# A binder strand beside a sugar epimerase: a residue-by-residue talk

Our target is dTDP-4-dehydrorhamnose 3,5-epimerase from Chlamydiota, an enzyme of the pathway that makes the sugar rhamnose. The chain shown may be one domain of it.

Target sequence: MKIKEIPLEGAKILCPKVHVDRRGAFFELFRAAACRQAGIPEAFVQDNCSLSQRKTLRGMHFQKGQKQAKLVTVLLGEIFDVIVDLRSDLPSFGKWAGVTLNDRSRKQLYIPPYCAHGFCVLSEAALVLYKVSAYYDPAEERTFRFDDPFVGIAWPFKKPLLSDRDQNAPSLHEAVSC

Our binder is a 77-residue minibinder, and this is the parent we begin with.

Starting binder sequence: PRFSEEEMEERKRELMRFLRKGKKELRRLMRQGERGRRKMEALLRELQKALFEFYSANDDNPYVFSPGLVEAYVLSL

A model of the two together, with the target as the first chain:
Amino acid sequence: MKIKEIPLEGAKILCPKVHVDRRGAFFELFRAAACRQAGIPEAFVQDNCSLSQRKTLRGMHFQKGQKQAKLVTVLLGEIFDVIVDLRSDLPSFGKWAGVTLNDRSRKQLYIPPYCAHGFCVLSEAALVLYKVSAYYDPAEERTFRFDDPFVGIAWPFKKPLLSDRDQNAPSLHEAVSC
Amino acid sequence: PRFSEEEMEERKRELMRFLRKGKKELRRLMRQGERGRRKMEALLRELQKALFEFYSANDDNPYVFSPGLVEAYVLSL
Repeated sequence: MKIKEIPLEGAKILCPKVHVDRRGAFFELFRAAACRQAGIPEAFVQDNCSLSQRKTLRGMHFQKGQKQAKLVTVLLGEIFDVIVDLRSDLPSFGKWAGVTLNDRSRKQLYIPPYCAHGFCVLSEAALVLYKVSAYYDPAEERTFRFDDPFVGIAWPFKKPLLSDRDQNAPSLHEAVSC
Repeated sequence: PRFSEEEMEERKRELMRFLRKGKKELRRLMRQGERGRRKMEALLRELQKALFEFYSANDDNPYVFSPGLVEAYVLSL
């Protein structure tokens, strides 16, 4: 398991060792000790899965209390995954990083609890698994617009497929004020 | 991979030298206020490109860092 730091503080790329032979591939999906050694402090308590078609965009999502870290894995397909720093006291507030994740490199993205998260599907379908460090709490859930001009995320599709909630989401500044 | 671990360590050292020079130049341009704005934007694009090239060197997966993220990161070095 190799770990990459990226310019968004605390975010990490986990690069598993993938064992390939004539039958297919094997890799460890999750090893808690490896996460601790990488400086990931959270224990993950719930796994969520989504199956989404091409051009689906889910986001941008965060928790009011900023207490839920995520570990994102693409089991099948390919996504463009985006994280946005929500630490309002830092110059990085509202700044973003994007990473393509897929079922070939098997790279995983660790998302600190102070980041908002979203992704869009580049393949015909994507099966995305994400571990979370706090149970779902609807009172904590917040959403802001995927196309918020203050954030300025360079999405590969202008008219993605969105849920009603994501389509009607407020601006980042409105969302963090609630 | 296109580059060995040793080659990537050398490329990382070169990147860090470039980023630290970029930090000094960003601070100089920031002191010029609005007069330095266009040059600062051009420098941020160069820094962004350098980061993209480094993170994508052995990886066909695109990495994209917003200009504001690059600015915050470089100034923190």

Everything here is computed: the structures are models, and each verdict on binding comes from predicted interface scores, not from a measured affinity.

## The site

The target offers two main stretches. One is its beginning, from K2 to L8, with lysines at K2 and K4 and a greasy patch at I6, P7 and L8. The other is the strand from K95 to N102, with loops close by that include P91, S92, R104, S105 and K107.

The binder's residues 62 to 66 lie along that second stretch. Backbone hydrogen bonds link binder P62 to target T100, V64 to G98 and S66 to W96. Around them, binder F65 and L69 cover target P7 and A97, Y55 covers E5, I6 and P7, and acidic E5 and D59 pair with target lysines.

Each mutant is compared with the parent, the best design so far.

## Where the strand meets helix 3

We start at G68, in the binder's helix 3, with the edit G68D. With G68D, the overall complex seems far more loosely bound, by prediction. The parent's glycine only grazes target K95. Aspartate rests against that lysine, an apparently good match of charge, while A72 loses its contact with target P91. Glycine has no side chain, so perhaps this spot simply has little room for one. The parent stays.

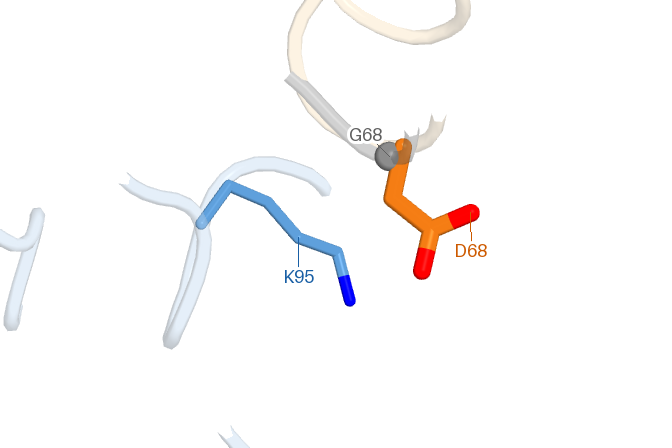
Close-up of G68D, with the old side chain in gray, the new one in orange and target residue K95 in blue. These views use one predicted model apiece and draw its polar contacts as dashes; the description keeps to bonds found in a majority of the models.

Next door in helix 3, the edit is L69P. Predicted engagement of the target by the L69P variant wanes sharply. In the parent, L69 sits against target P7, L8, K95 and A97. For P69 the model gives no position we can trust, so the contacts can't tell us what replaces that. Proline is smaller and stiffer than leucine, which may cost both coverage and fit. The parent is unchanged.

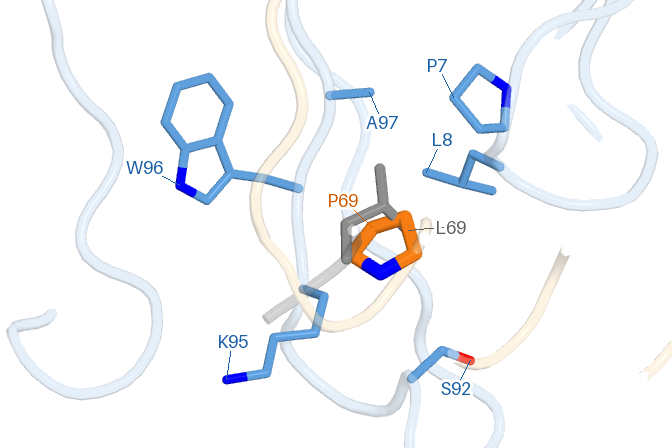
Close-up of L69P, with target residues P7, L8, S92, K95, W96 and A97.

At F65, in the binder's strand, the edit is F65V. The model says F65V greatly weakens the interface with the target. F65 touches target P7 and A97; V65 keeps only P7. Elsewhere, E5 loses its salt bridge with target K2, and Y55 loses its hydrogen bond to the backbone of target E5 and its contact with I6. Y63 picks up I6 and P7. Valine is probably too small to fill phenylalanine's place. We keep the parent.

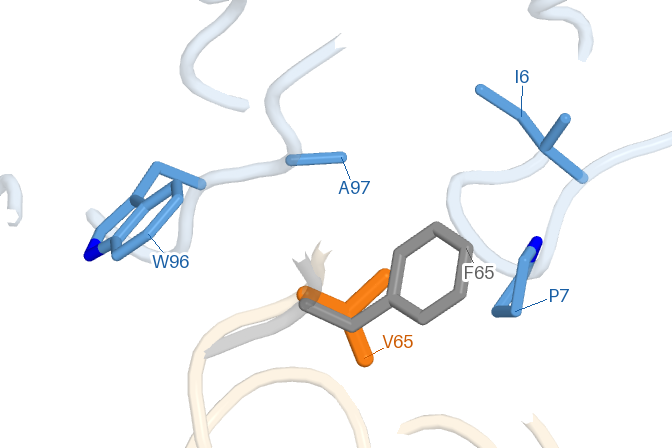
Close-up of F65V, with target residues I6, P7, W96 and A97.

## From helix 2 across to the strand

Now to helix 2, and the edit Y55F. Introduce Y55F and what you get is no real shift in predicted binding. The ring still lies against target E5, I6 and P7; what goes is the side chain's hydrogen bond to the backbone of target E5. The aromatic face, then, seems to matter more here than the hydroxyl. A tie doesn't replace the parent, so Y55 remains.

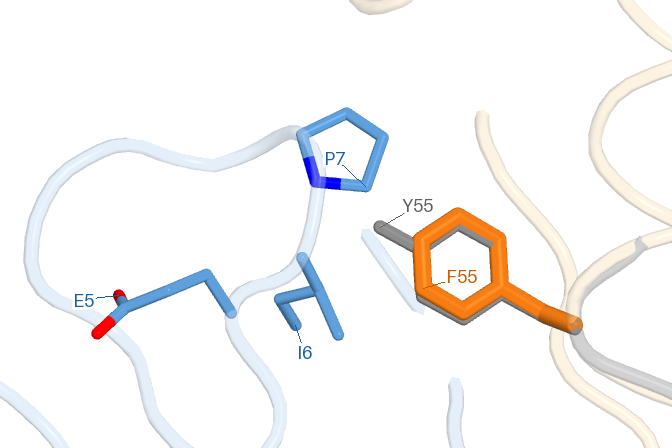
Close-up of Y55F, with target residues E5, I6 and P7.

Back at F65, the edit is F65W. With F65W, the overall complex seems much more loosely bound in the model. Yet W65 keeps target P7 and A97 and adds I6. The one recorded loss is in helix 2, where L51 comes away from P7. Tryptophan is bulkier than phenylalanine, and it may be crowding its neighbors. The parent holds.

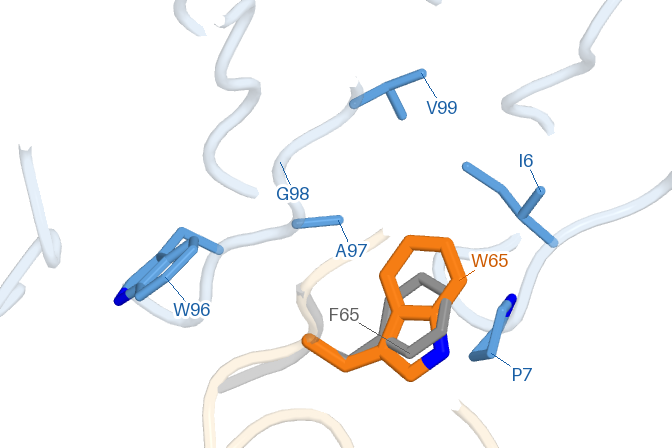
Close-up of F65W, with target residues I6, P7, W96, A97, G98 and V99.

Further along helix 3, the edit is A72P. Predicted engagement of the target by the A72P variant wanes heavily. Alanine touches target P91 and S92, while P72 has no reliably modelled position. Proline lacks the backbone N–H that helices normally use, so a disturbed helix is a fair guess. A72 stays in the parent.

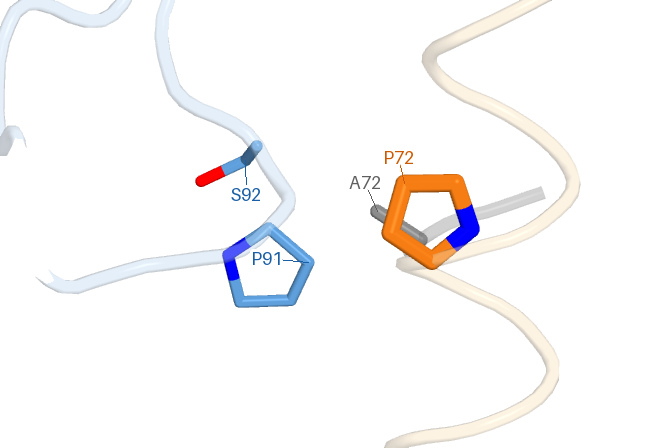
Close-up of A72P, with target residues P91 and S92.

In the strand, the edit is V64Y. The model says V64Y leaves the interface with the target about as strong as before. Tyrosine keeps everything valine has: contact with target F80 and W96, and the backbone pairing with G98. The larger aromatic ring seems to be accommodated, without adding a new partner. The parent goes forward with V64.

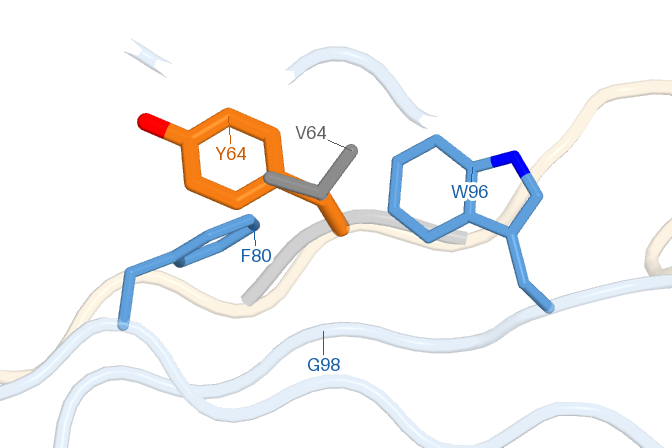
Close-up of V64Y, with target residues F80, W96 and G98.

## The helix 3 start, the loop and helix 2

We return to G68 with the edit G68Y. Introduce G68Y and what you get is a large decline in predicted binding. The model can't place Y68 with confidence, so there are no new contacts to read. Size is the plain suspect, since a big ring now stands where there was no side chain at all. The parent keeps its glycine.

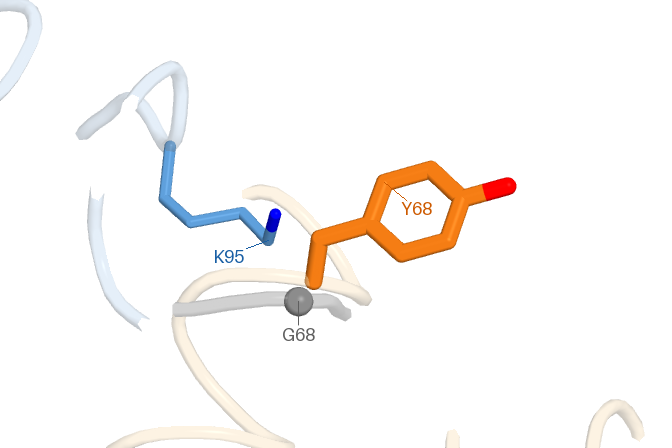
Close-up of G68Y, with target residue K95.

In the loop before the strand, the edit is N61V. With N61V, the overall complex seems just about as tightly bound, by prediction. N61's side chain hydrogen-bonds to target S105 and to the backbone of T100, and the residue also rests against T100. V61 keeps only that last contact. Valine can't replace the polar bonds, so they seem to be worth little here by themselves. The parent retains N61.

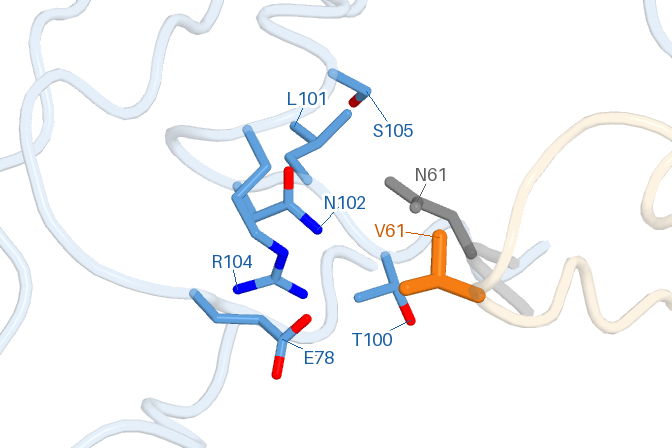
Close-up of N61V, with target residues E78, T100, L101, N102, R104 and S105.

At G68 once more, the edit is G68S. Predicted engagement of the target by the G68S variant wanes severely. S68 does settle against target K95, but L69 loses P7 and A72 loses P91. Serine is small, so bulk alone is a weak explanation; perhaps the position needs the freedom that only glycine has. G68 stays.

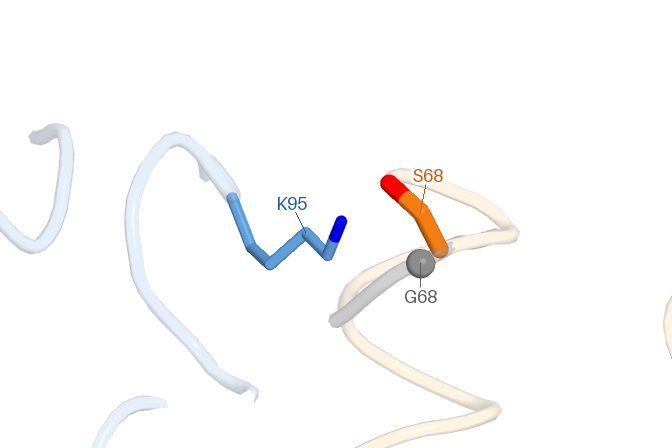
Close-up of G68S, with target residue K95.

In helix 2, the edit is Y55E. The model says Y55E weakens the interface with the target. E55 makes a salt bridge with target K4 but gives up E5, I6 and P7. Around it, L51 leaves P7, and N61 trades its side-chain bonds to T100 and S105 for a backbone hydrogen bond to K107. Y63 gains K4 and I6. One new charge pair probably doesn't repay the lost aromatic cover. The parent continues.

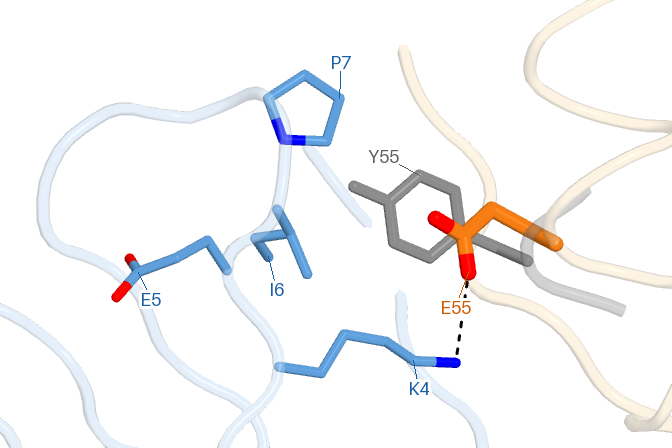
Close-up of Y55E, with target residues K4, E5, I6 and P7.

At F65 again, the edit is F65Y. Introduce F65Y and what you get is a steep decline in predicted binding. The two side chains differ by a single hydroxyl, but the model has no dependable position for Y65. That added polarity may sit badly beside greasy target P7 and A97, though the contacts can't confirm it. F65 remains in the parent.

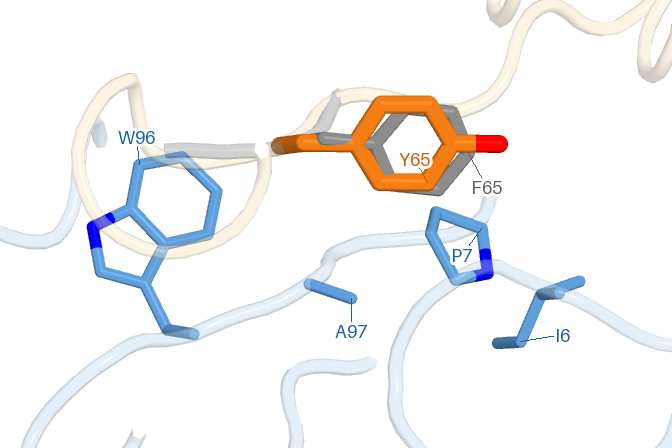
Close-up of F65Y, with target residues I6, P7, W96 and A97.

## The strand's first residue and beyond

At the start of the binder's strand, the edit is P62K. With P62K, the overall complex seems more tightly bound, according to the model. Both residues pair backbone to backbone with target T100 and rest against it. K62 adds another hydrogen bond from its own backbone to T100. Proline's backbone has no N–H and lysine's does, which may be why. K62 joins the parent and is carried forward.

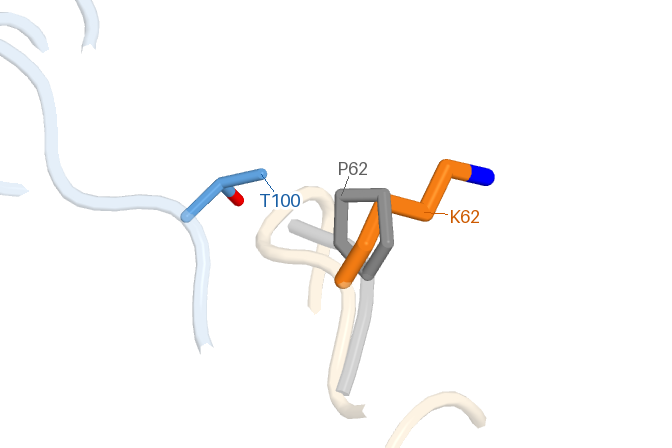
Close-up of P62K, with target residue T100.

In helix 1, the edit is Q32M. Predicted engagement of the target by the Q32M variant persists, essentially unchanged. Neither glutamine nor methionine holds any steady contact with the target, so an edit here has little direct means of changing the interface. The parent, with K62, keeps Q32.

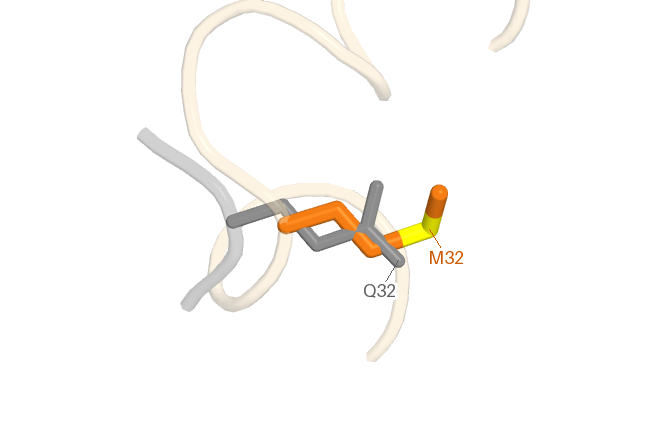
Close-up of Q32M, with no target residue near enough to be drawn.

In helix 3, the edit is L69I. The model says L69I leaves the interface with the target more or less intact. I69 keeps target L8 and K95, and swaps P7 and A97 for W96; A72 loses P91. Isoleucine is as greasy as leucine and similar in size, which probably lets it stand in. The parent stays with L69.

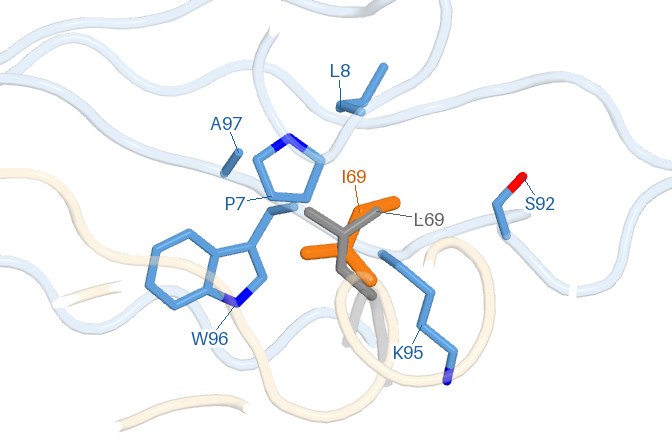
Close-up of L69I, with target residues P7, L8, S92, K95, W96 and A97.

In the strand, V64Y returns, now on a parent that has K62. Introduce V64Y here and what you get is an improvement in predicted binding. Y64 again meets target F80 and W96 and pairs with G98, just as V64 does. What changes is nearby: D60 gains a salt bridge with target R104, and K62 no longer rests against T100. The new charge pair may help, but the contacts don't settle why this edit does more here than it did beside P62. Y64 is carried forward.

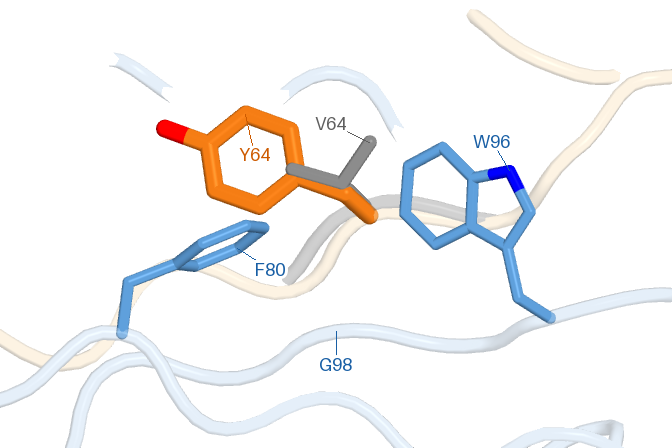
Close-up of V64Y, with target residues F80, W96 and G98.

## The finished design

The best design overall is the starting binder with P62K and V64Y together, and its predicted binding is far better than the start's.

Final binder sequence: PRFSEEEMEERKRELMRFLRKGKKELRRLMRQGERGRRKMEALLRELQKALFEFYSANDDNKYYFSPGLVEAYVLSL

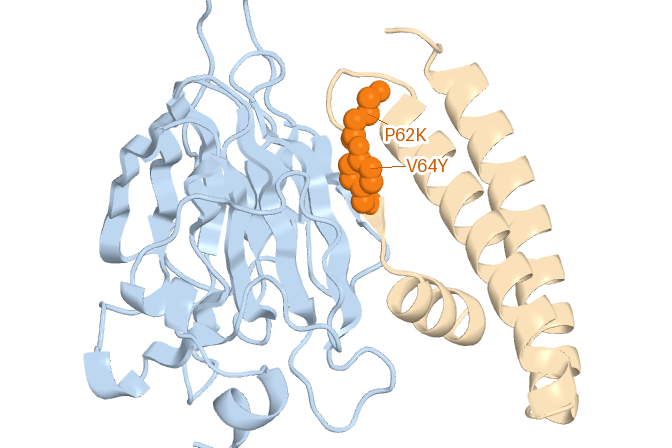
The whole final complex, with the target in pale blue, the binder in pale orange and the side chains that differ from the start as orange spheres.

## What this target wants from a binder

The predictions favor a binder strand laid along target residues 96 to 100, held by backbone pairing. At 62, they prefer lysine to proline, plausibly for its backbone. At 64, valine and tyrosine both work, and tyrosine comes out ahead only once K62 is present.

At 65, facing P7 and A97, keep phenylalanine: valine, tryptophan and tyrosine all fare far worse. At 69, use a greasy, branched side chain, leucine or isoleucine, and avoid proline. At 55, cover I6 and P7 with an aromatic ring; its hydroxyl seems optional, and glutamate is a poor trade.

Keep glycine at 68, where aspartate, serine and tyrosine all cost a great deal, and avoid proline at 72. At 61, the polar bonds look expendable, at least when valine takes over. Acidic residues near the target's K2, K4, R104 and K107 suit its positive charge, though no edit here tests them directly.